# Fitting a nanobody to the helical surface of Gp51

Gp51 posed a common chemical problem: its helices and loops mix oily side chains with charged ones. A binder has to cover nonpolar surface without stripping water from charges that it cannot pair.

Target sequence: MSILHSAILDHEQKLIVKDSLIMYVCQLQKQYFRDGGITFKEYETKMKQIEEIAENLNLKDLYKHT

Starting nanobody sequence: EVQLVESGGGVVQPGRSLRLSCAASGFTLSDEMMHWVRQAPGKGLEWIGYILKYFPPFYNPSLKSLVTISRDDSTNTLYLQMNSLRAEDTAIYYCAKASDDTTSLGILDALDYWGKGTLVTVSS

Modelled complex:
């Protein structure tokens, strides 16, 4: 069964999801590196799952850093 | 078989720049959280940062003005760009990744696959 991802969300909705994921990544980075509130395993697992969401929803270039 | 081979080290003058490479084989580099770590003579390991596929690299705050992590997926190669090098940046530099089965709590303890390292000497 193929994943049905880009046909469900229009462009504006993908931007909202992208921005939300970026904000969550910032929160996770703060929780691990600044606050010590989560373990590295929890941090890495969540980051890899966020990457999978981006791939499945075709949210390429979630953040460009030149 | 997972292999990581660092290269590009050598002797460089203070204030200069250097780019290190990490050739990966046995896995797709862009599927992994890839790390750079260094160890200065007589010191412990110091985590430099990591890179993922879709997000900007994240750096040790004490080093972020010095370093840039990047990758080239077509050659399965990870890079560390270092600028404005100082004598205190003399170290062996390693690329590394965690295994899928790690239960470790800290970054450095979670890294199970390491290269041999490449020596950078910053000297006048």
């Amino acid at each position: 069964m193929s994943i049905l991802h880009s046909a469900i969300l229009d462009h504006e909705q993908k931007l909202i999801v992208k921005d939300s994921l970026i904000m969550y990544v910032c929160q996770l980075q703060k929780q691990y590196f600044r606050d010590g509130g989560i373990t590295f395993k929890e941090y890495e697992t969540k980051m890899k799952q966020i990457e999978e969401i981006a791939e499945n929803l075709n949210l390429k270039d979630l953040y460009k850093h030149t | 078989e997972v292999q990581l081979v660092e290269s590009g080290g050598g002797v460089v003058q203070p204030g200069r720049s250097l780019r290190l490479s990490c050739a990966a084989s046995g896995f797709t580099l862009s599927d992994e959280m890839m790390h750079w770590v260094r160890q200065a003579p007589g010191k412990g390991l110091e985590w430099i940062g990591y890179i993922l596929k879709y997000f900007p690299p994240f750096y040790n705050p004490s080093l972020k003005s010095l370093v840039t992590i990047s990758r080239d997926d077509s050659t399965n190669t990870l890079y560390l760009q270092m600028n404005s090098l100082r004598a205190e940046d003399t170290a062996i530099y390693y690329c590394a990744k965690a295994s899928d089965d790690t239960t470790s709590l800290g970054i450095l303890d979670a890294l199970d696959y390491w290269g041999k390292g490449t020596l950078v000497t910053v000297s006048s």

All structures were computed, as was every verdict on whether an edit strengthened, weakened or maintained binding; nothing was measured. Each design was made from, and ranked against, the best so far, called the incumbent. Numbering runs sequentially along each chain and follows no antibody scheme. Residues belong to the nanobody unless assigned to the target.

## The tip of CDR2

The first design put leucine in place of Tyr54 in the binding loop CDR2. The starting nanobody had no reliable placement on the target, so the tyrosine's contacts were unknown. In simulations of the complex, the variant was predicted to bind more favorably, and it became the incumbent. Leu54 lay against target Glu51, Ala54, Glu55 and Lys60, with a backbone hydrogen bond to that Glu51. Charged side chains have hydrocarbon stems, which leucine may have fitted better than a bulky ring.

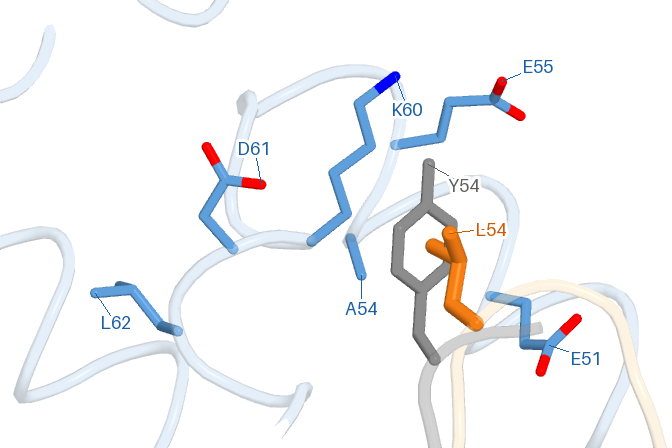
Leucine (orange) in place of Tyr54 (gray), with target residues in blue, including Glu51, Ala54, Glu55 and Lys60. Only one of the repeated predictions is pictured each time, with dashes for its possible hydrogen bonds; the text goes by what most predictions agree on, which may be fewer bonds.

## CDR3 and the target's loop

Arginine was tried in place of Leu105, which rested on target Thr39 and hydrogen-bonded through its backbone to target Tyr32. Predicted engagement persisted essentially unchanged, and the incumbent stayed. Arg105 kept the bond but lost the packing, and Thr102 no longer packed against target Lys41. The backbone seemed to matter more here than the side chain.

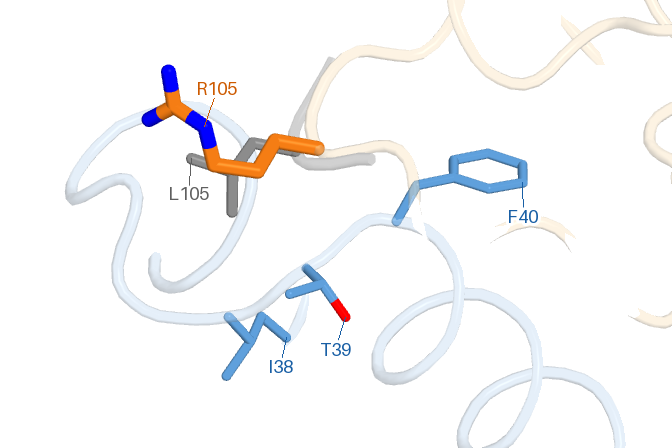
Arginine in place of Leu105, beside target Ile38, Thr39 and Phe40.

Another design had aspartate in place of Ser99, which only grazed target Lys41. It was predicted to grip about as firmly as the incumbent and was not kept. Asp99 made no lasting target contact, so the nearby lysine evidently offered it no useful salt bridge.

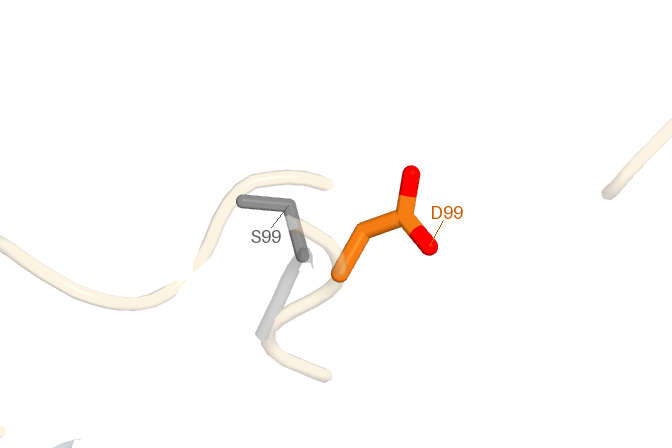
Aspartate in place of Ser99, with no target residue near enough to draw.

Valine in place of Leu105 was combined with phenylalanine in place of Ile107. Both original residues made backbone hydrogen bonds to target Tyr32; the leucine touched target Thr39, and the isoleucine sat among target Tyr32, Phe33 and Phe40. In simulations, this variant was predicted to bind less favorably than the incumbent. It could not be placed with confidence. A ring may have crowded the aromatic cluster, but the edits were not separated.

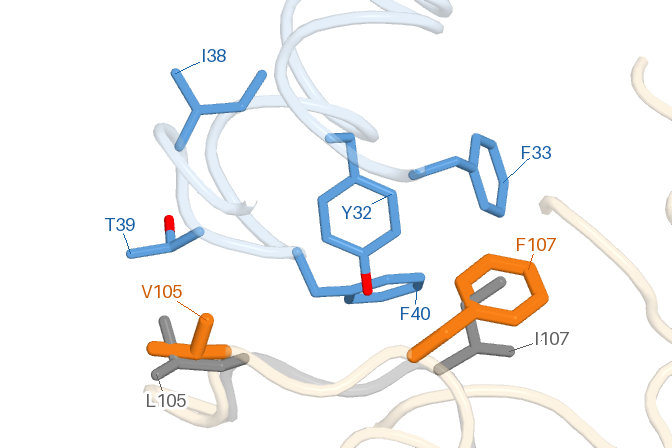
Valine in place of Leu105 and phenylalanine in place of Ile107, with target Tyr32, Phe33, Thr39 and Phe40.

## CDR2 along the helices

Leucine in place of Phe55 accompanied arginine in place of Leu105. Phe55 touched target Val25, Met47, Ile50, Glu51 and Tyr63, while Leu105 met target Tyr32 and Thr39. Modelled engagement held about steady, and neither edit was kept. Leu55 retained a backbone bond to target Glu51 but packed only against that residue and target Tyr63. Arg105 preserved its predecessor's contacts and added a hydrogen bond to the backbone of target Gly36. The ring at position 55 appeared dispensable, although gains and losses might have cancelled.

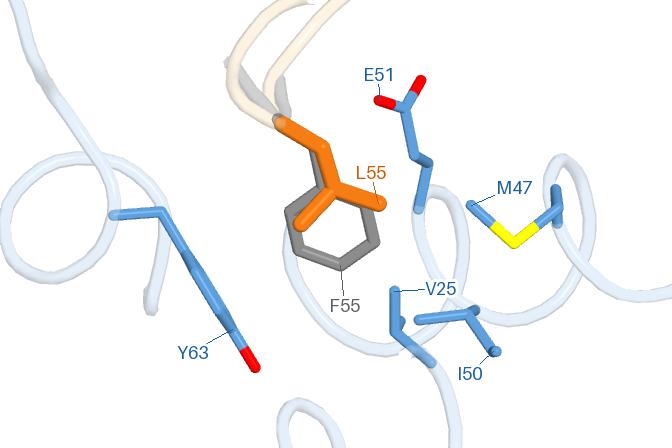
Leucine in place of Phe55, among target Val25, Met47, Ile50, Glu51 and Tyr63.

Histidine went in place of Leu52, which lay against target Met47 and Glu51. The resulting binder was predicted to grip far less firmly than the incumbent. No dependable complex emerged; a rigid, polar ring was probably a poor partner for methionine.

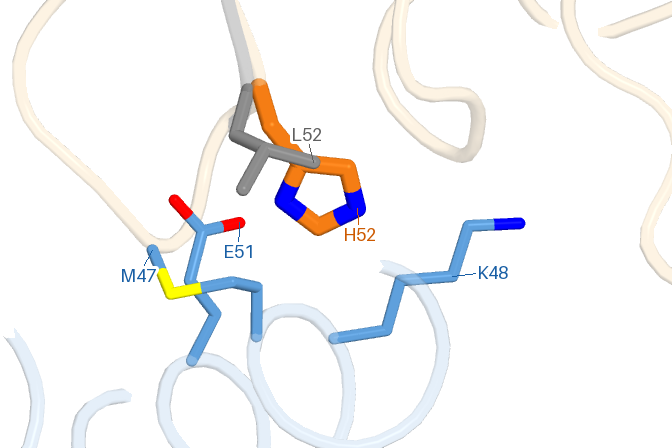
Histidine in place of Leu52, overlaid on the incumbent's pose beside target Met47, Lys48 and Glu51.

## The backbone and side chains of CDR3

Glycine was put in place of Ser99, the residue that brushed target Lys41. Predicted engagement intensified, and this design became the incumbent. Gly99 formed a backbone hydrogen bond to that lysine, while Asp100 lost its own backbone bond to it and Thr102 its packing. Glycine can adopt conformations difficult for serine or aspartate, which may have let the loop settle more comfortably.

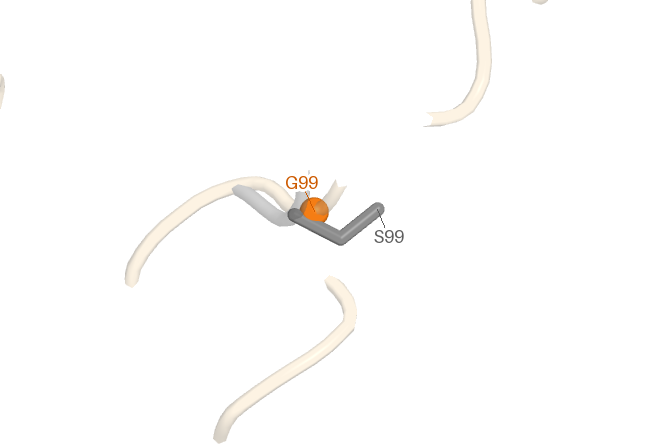
Glycine in place of Ser99, with no target residue within drawing range.

The next design had glutamate in place of Ile107, which nestled against target Tyr32, Phe33 and Phe40. In simulations, it was predicted to bind far less favorably than the incumbent. Glu107 kept the backbone bond to target Tyr32 and added a side-chain bond, but packed only against target Phe40; Leu105 also lost its bond to the tyrosine. The new hydrogen bond apparently could not repay lost packing and the cost of a charge among aromatic rings.

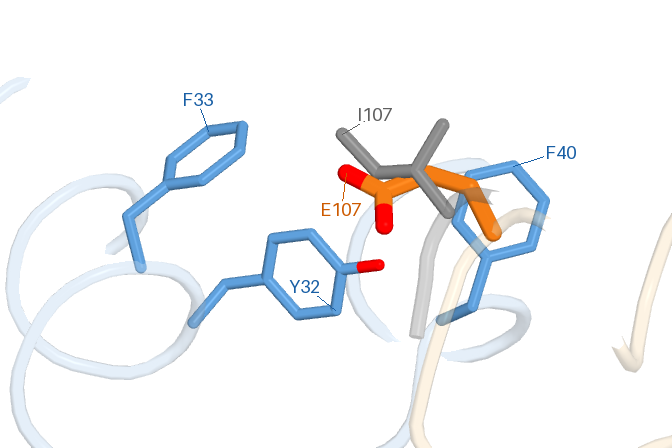
Glutamate in place of Ile107, with target Tyr32, Phe33 and Phe40.

## Contacts across the binding loops

Isoleucine in place of Phe55 came with valine in place of Thr102. In this incumbent, Phe55 leaned on target Ile50 and Glu51, and Thr102 skimmed target Thr39 and Lys41. The pair yielded a firmer predicted grip, and both edits were carried forward.

Ile55 packed against target Val25, Met47, Glu51 and Leu62, keeping the backbone bond to the glutamate. Leu54 exchanged target Lys60 for Asp61 and gained a backbone-to-backbone bond with target Leu62, while Tyr50 gained packing against target Phe33. Val102 remained peripheral. A better-seated CDR2 was a plausible explanation, although neither edit was tested alone.

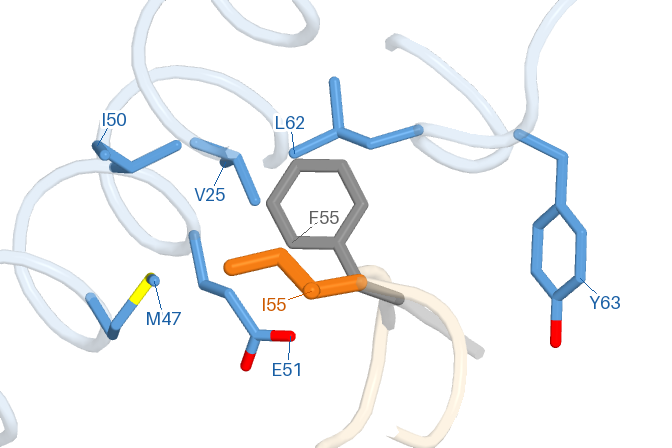
Isoleucine in place of Phe55, with target residues including Val25, Met47, Glu51 and Leu62.

Valine was then put in place of both His35, a CDR1 residue touching target Phe40, and Ile107, which touched the same ring and target Tyr32 and Phe33. Computed binding was far less favorable than the incumbent's. The variant had no trustworthy pose. Smaller side chains may have left the rings poorly covered, but each edit's share was unknown.

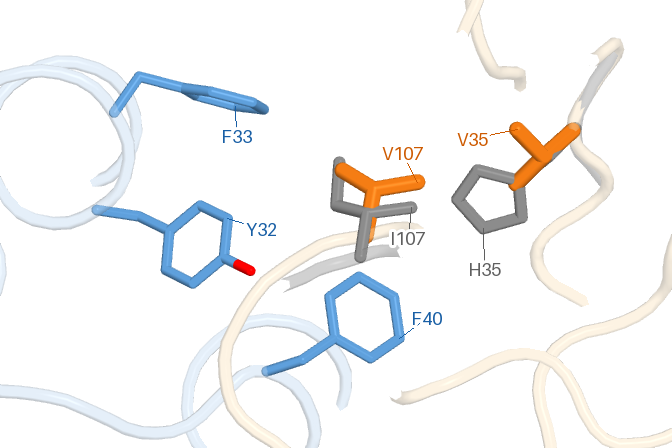
Valine in place of His35 and Ile107, overlaid on the incumbent's pose with target Tyr32, Phe33 and Phe40.

## CDR2 around target Glu51

Methionine was tried in place of Leu52, the neighbor of target Met47 and Glu51. Predicted engagement waned relative to the incumbent. Met52 kept those contacts and also reached target Lys48, so the contacts did not explain the decline. Ordering a more flexible chain may have carried a cost.

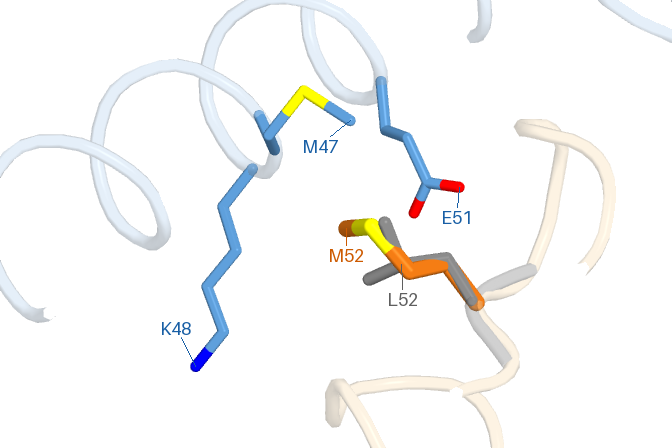
Methionine in place of Leu52, beside target Met47, Lys48 and Glu51.

Another design put threonine in place of both Leu54 and Val102. The leucine contacted target Glu51, Ala54, Glu55, Asp61 and Leu62, whereas the valine scarcely reached target Thr39 and Lys41. The computed grip was far weaker than the incumbent's. The nanobody took a different pose, with Thr54 making no steady contact and Thr102 grazing target Gln27, Lys30, Gln31 and Asp35. Earlier incumbents had tolerated Thr102, which implicated position 54 without proving it responsible.

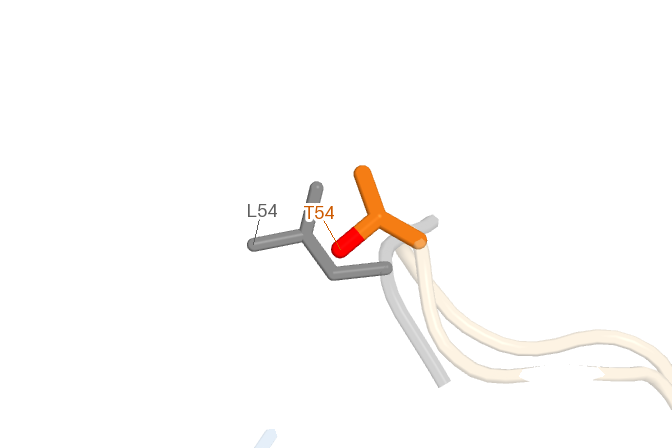
Threonine in place of Leu54, with the incumbent overlaid on the new pose and no target residue close enough to show.

Isoleucine went in place of Leu54, which spanned that same patch from target Glu51 to Leu62. In simulations, the variant was predicted to bind less favorably than the incumbent. Ile54 kept the backbone bond to target Glu51 and packed against target Ala54, Glu55, Lys60 and Tyr63, while Ile55 gained target Ile50. However, target Leu62 lost its backbone bond to position 54 and its packing with Pro56. Branching next to the backbone, a feature shared with threonine, may have shifted the loop.

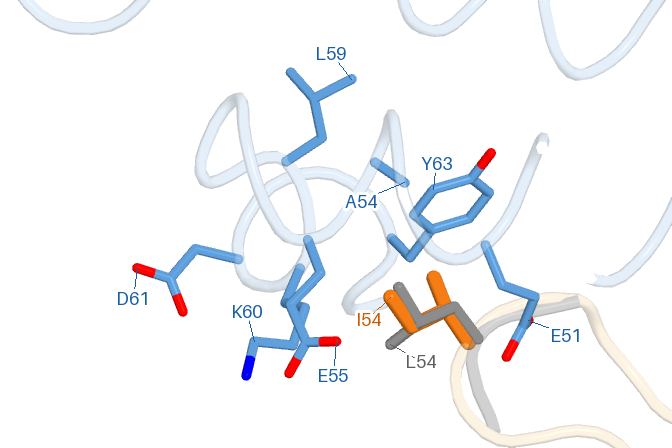
Isoleucine in place of Leu54, with target residues including Glu51, Ala54, Glu55, Lys60 and Tyr63.

Lysine was put in place of Leu52, which covered target Met47 and Glu51. Modelled engagement fell far below the incumbent's, and no reliable pose remained. Despite the nearby glutamate, this position seemed to favor compact nonpolar packing over an opposite charge.

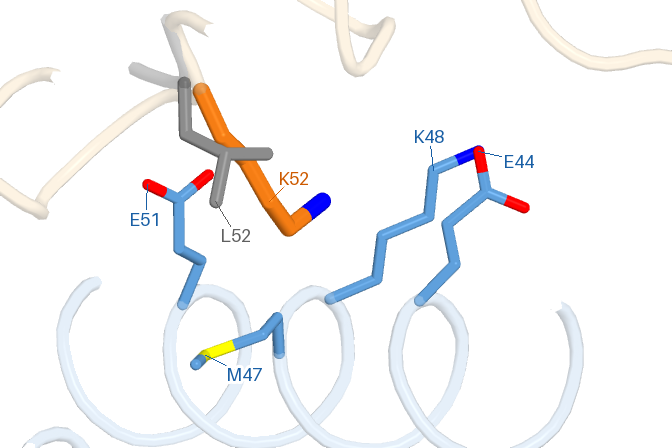
Lysine in place of Leu52, overlaid on the incumbent's pose with target Glu44, Met47, Lys48 and Glu51.

## The target's aromatic patch

Serine went in place of Phe58, a CDR2 residue lying against target Gln29 and Phe33. This yielded a binder expected to grip far less firmly than the incumbent. Its placement was uncertain, and a small polar group presumably could not replace the ring's broad contact.

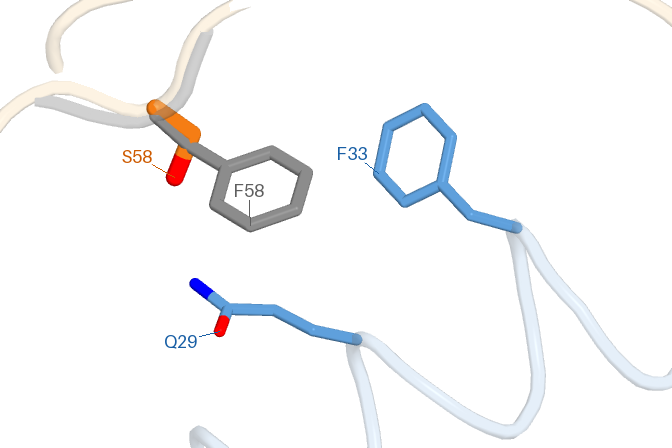
Serine in place of Phe58, overlaid on the incumbent's pose with target Gln29 and Phe33.

Isoleucine was tried in place of Tyr50, which packed against target Phe33 and Tyr43 and hydrogen-bonded to the latter. In simulations, the variant was predicted to bind far less favorably than the incumbent. No convincing complex formed. Ring and hydroxyl disappeared together, so either loss could have mattered.

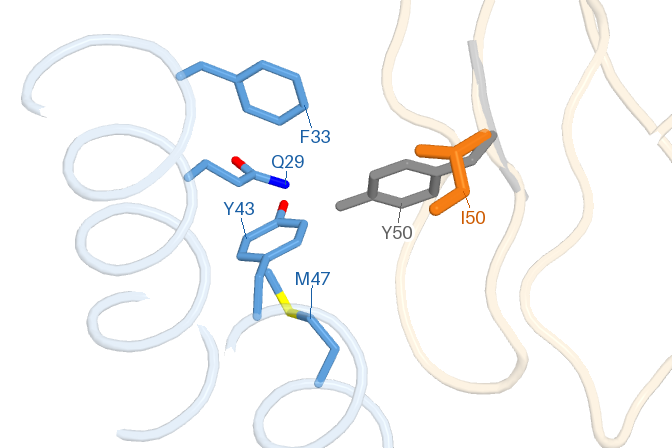
Isoleucine in place of Tyr50, overlaid on the incumbent's pose with target Gln29, Phe33, Tyr43 and Met47.

Glutamate in place of Leu105 was paired with phenylalanine in place of Ile107. The leucine had packed against target Thr39, the isoleucine against target Tyr32, Phe33 and Phe40. Predicted engagement waned sharply relative to the incumbent, and the pose was unresolved. Both designs containing Phe107 had thus fared poorly, consistent with crowding, although the new charge could also have contributed.

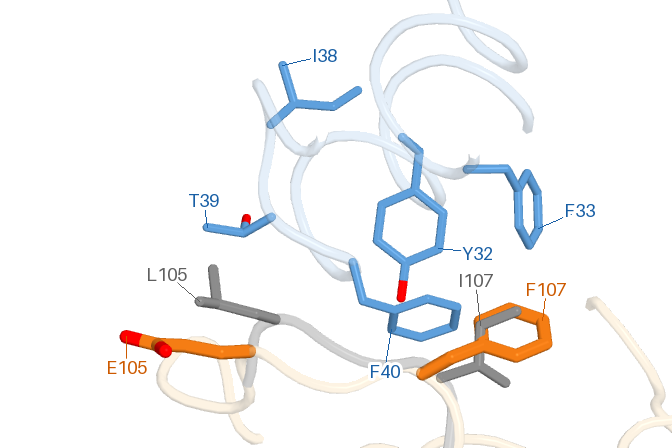
Glutamate in place of Leu105 and phenylalanine in place of Ile107, with target Tyr32, Phe33, Thr39 and Phe40.

Isoleucine was put in place of His35, which rested against target Phe40. The predicted grip was far weaker than the incumbent's, and the nanobody could not be reliably positioned. Like the design containing Val35, this suggested that a branched aliphatic chain could not reproduce histidine's flat shape or polarity.

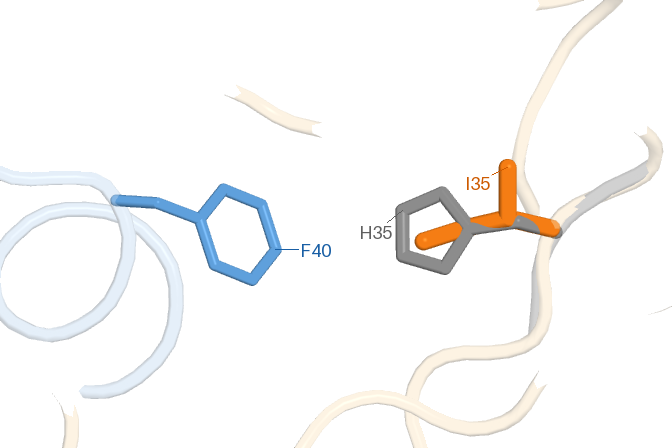
Isoleucine in place of His35, overlaid on the incumbent's pose with target Phe40.

## The whole interface

The highest-ranked design carried leucine in place of Tyr54, isoleucine in place of Phe55, glycine in place of Ser99 and valine in place of Thr102. It was predicted to bind far better than the start, with a confidently modelled interface.

Its sequence: EVQLVESGGGVVQPGRSLRLSCAASGFTLSDEMMHWVRQAPGKGLEWIGYILKLIPPFYNPSLKSLVTISRDDSTNTLYLQMNSLRAEDTAIYYCAKAGDDVTSLGILDALDYWGKGTLVTVSS

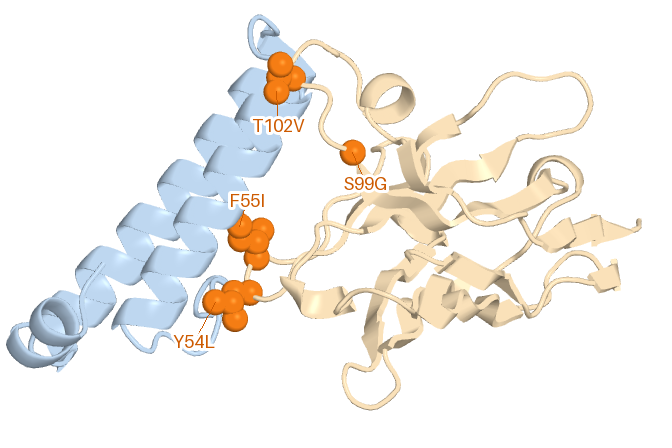
The final complex, with the target pale blue, the nanobody pale orange and side chains that differ from the start as orange spheres.

The predictions favored aliphatic side chains in CDR2 around target Met47, Glu51 and Leu62: leucine at positions 52 and 54, and isoleucine at 55, the last tested only alongside Val102. Backbone hydrogen bonds accompanied this packing, with salt bridges nearby from Glu32 to target Lys48 and from Lys53 to target Glu55.

Over the aromatic patch of target Tyr32, Phe33, Phe40 and Tyr43, they favored the rings of His35, Tyr50 and Phe58, together with isoleucine at 107. Glycine suited position 99, and position 105 tolerated arginine. They argued against charge at 52 or 107, histidine or methionine at 52, tyrosine or branching next to the backbone at 54, and removal of the rings at 35, 50 and 58.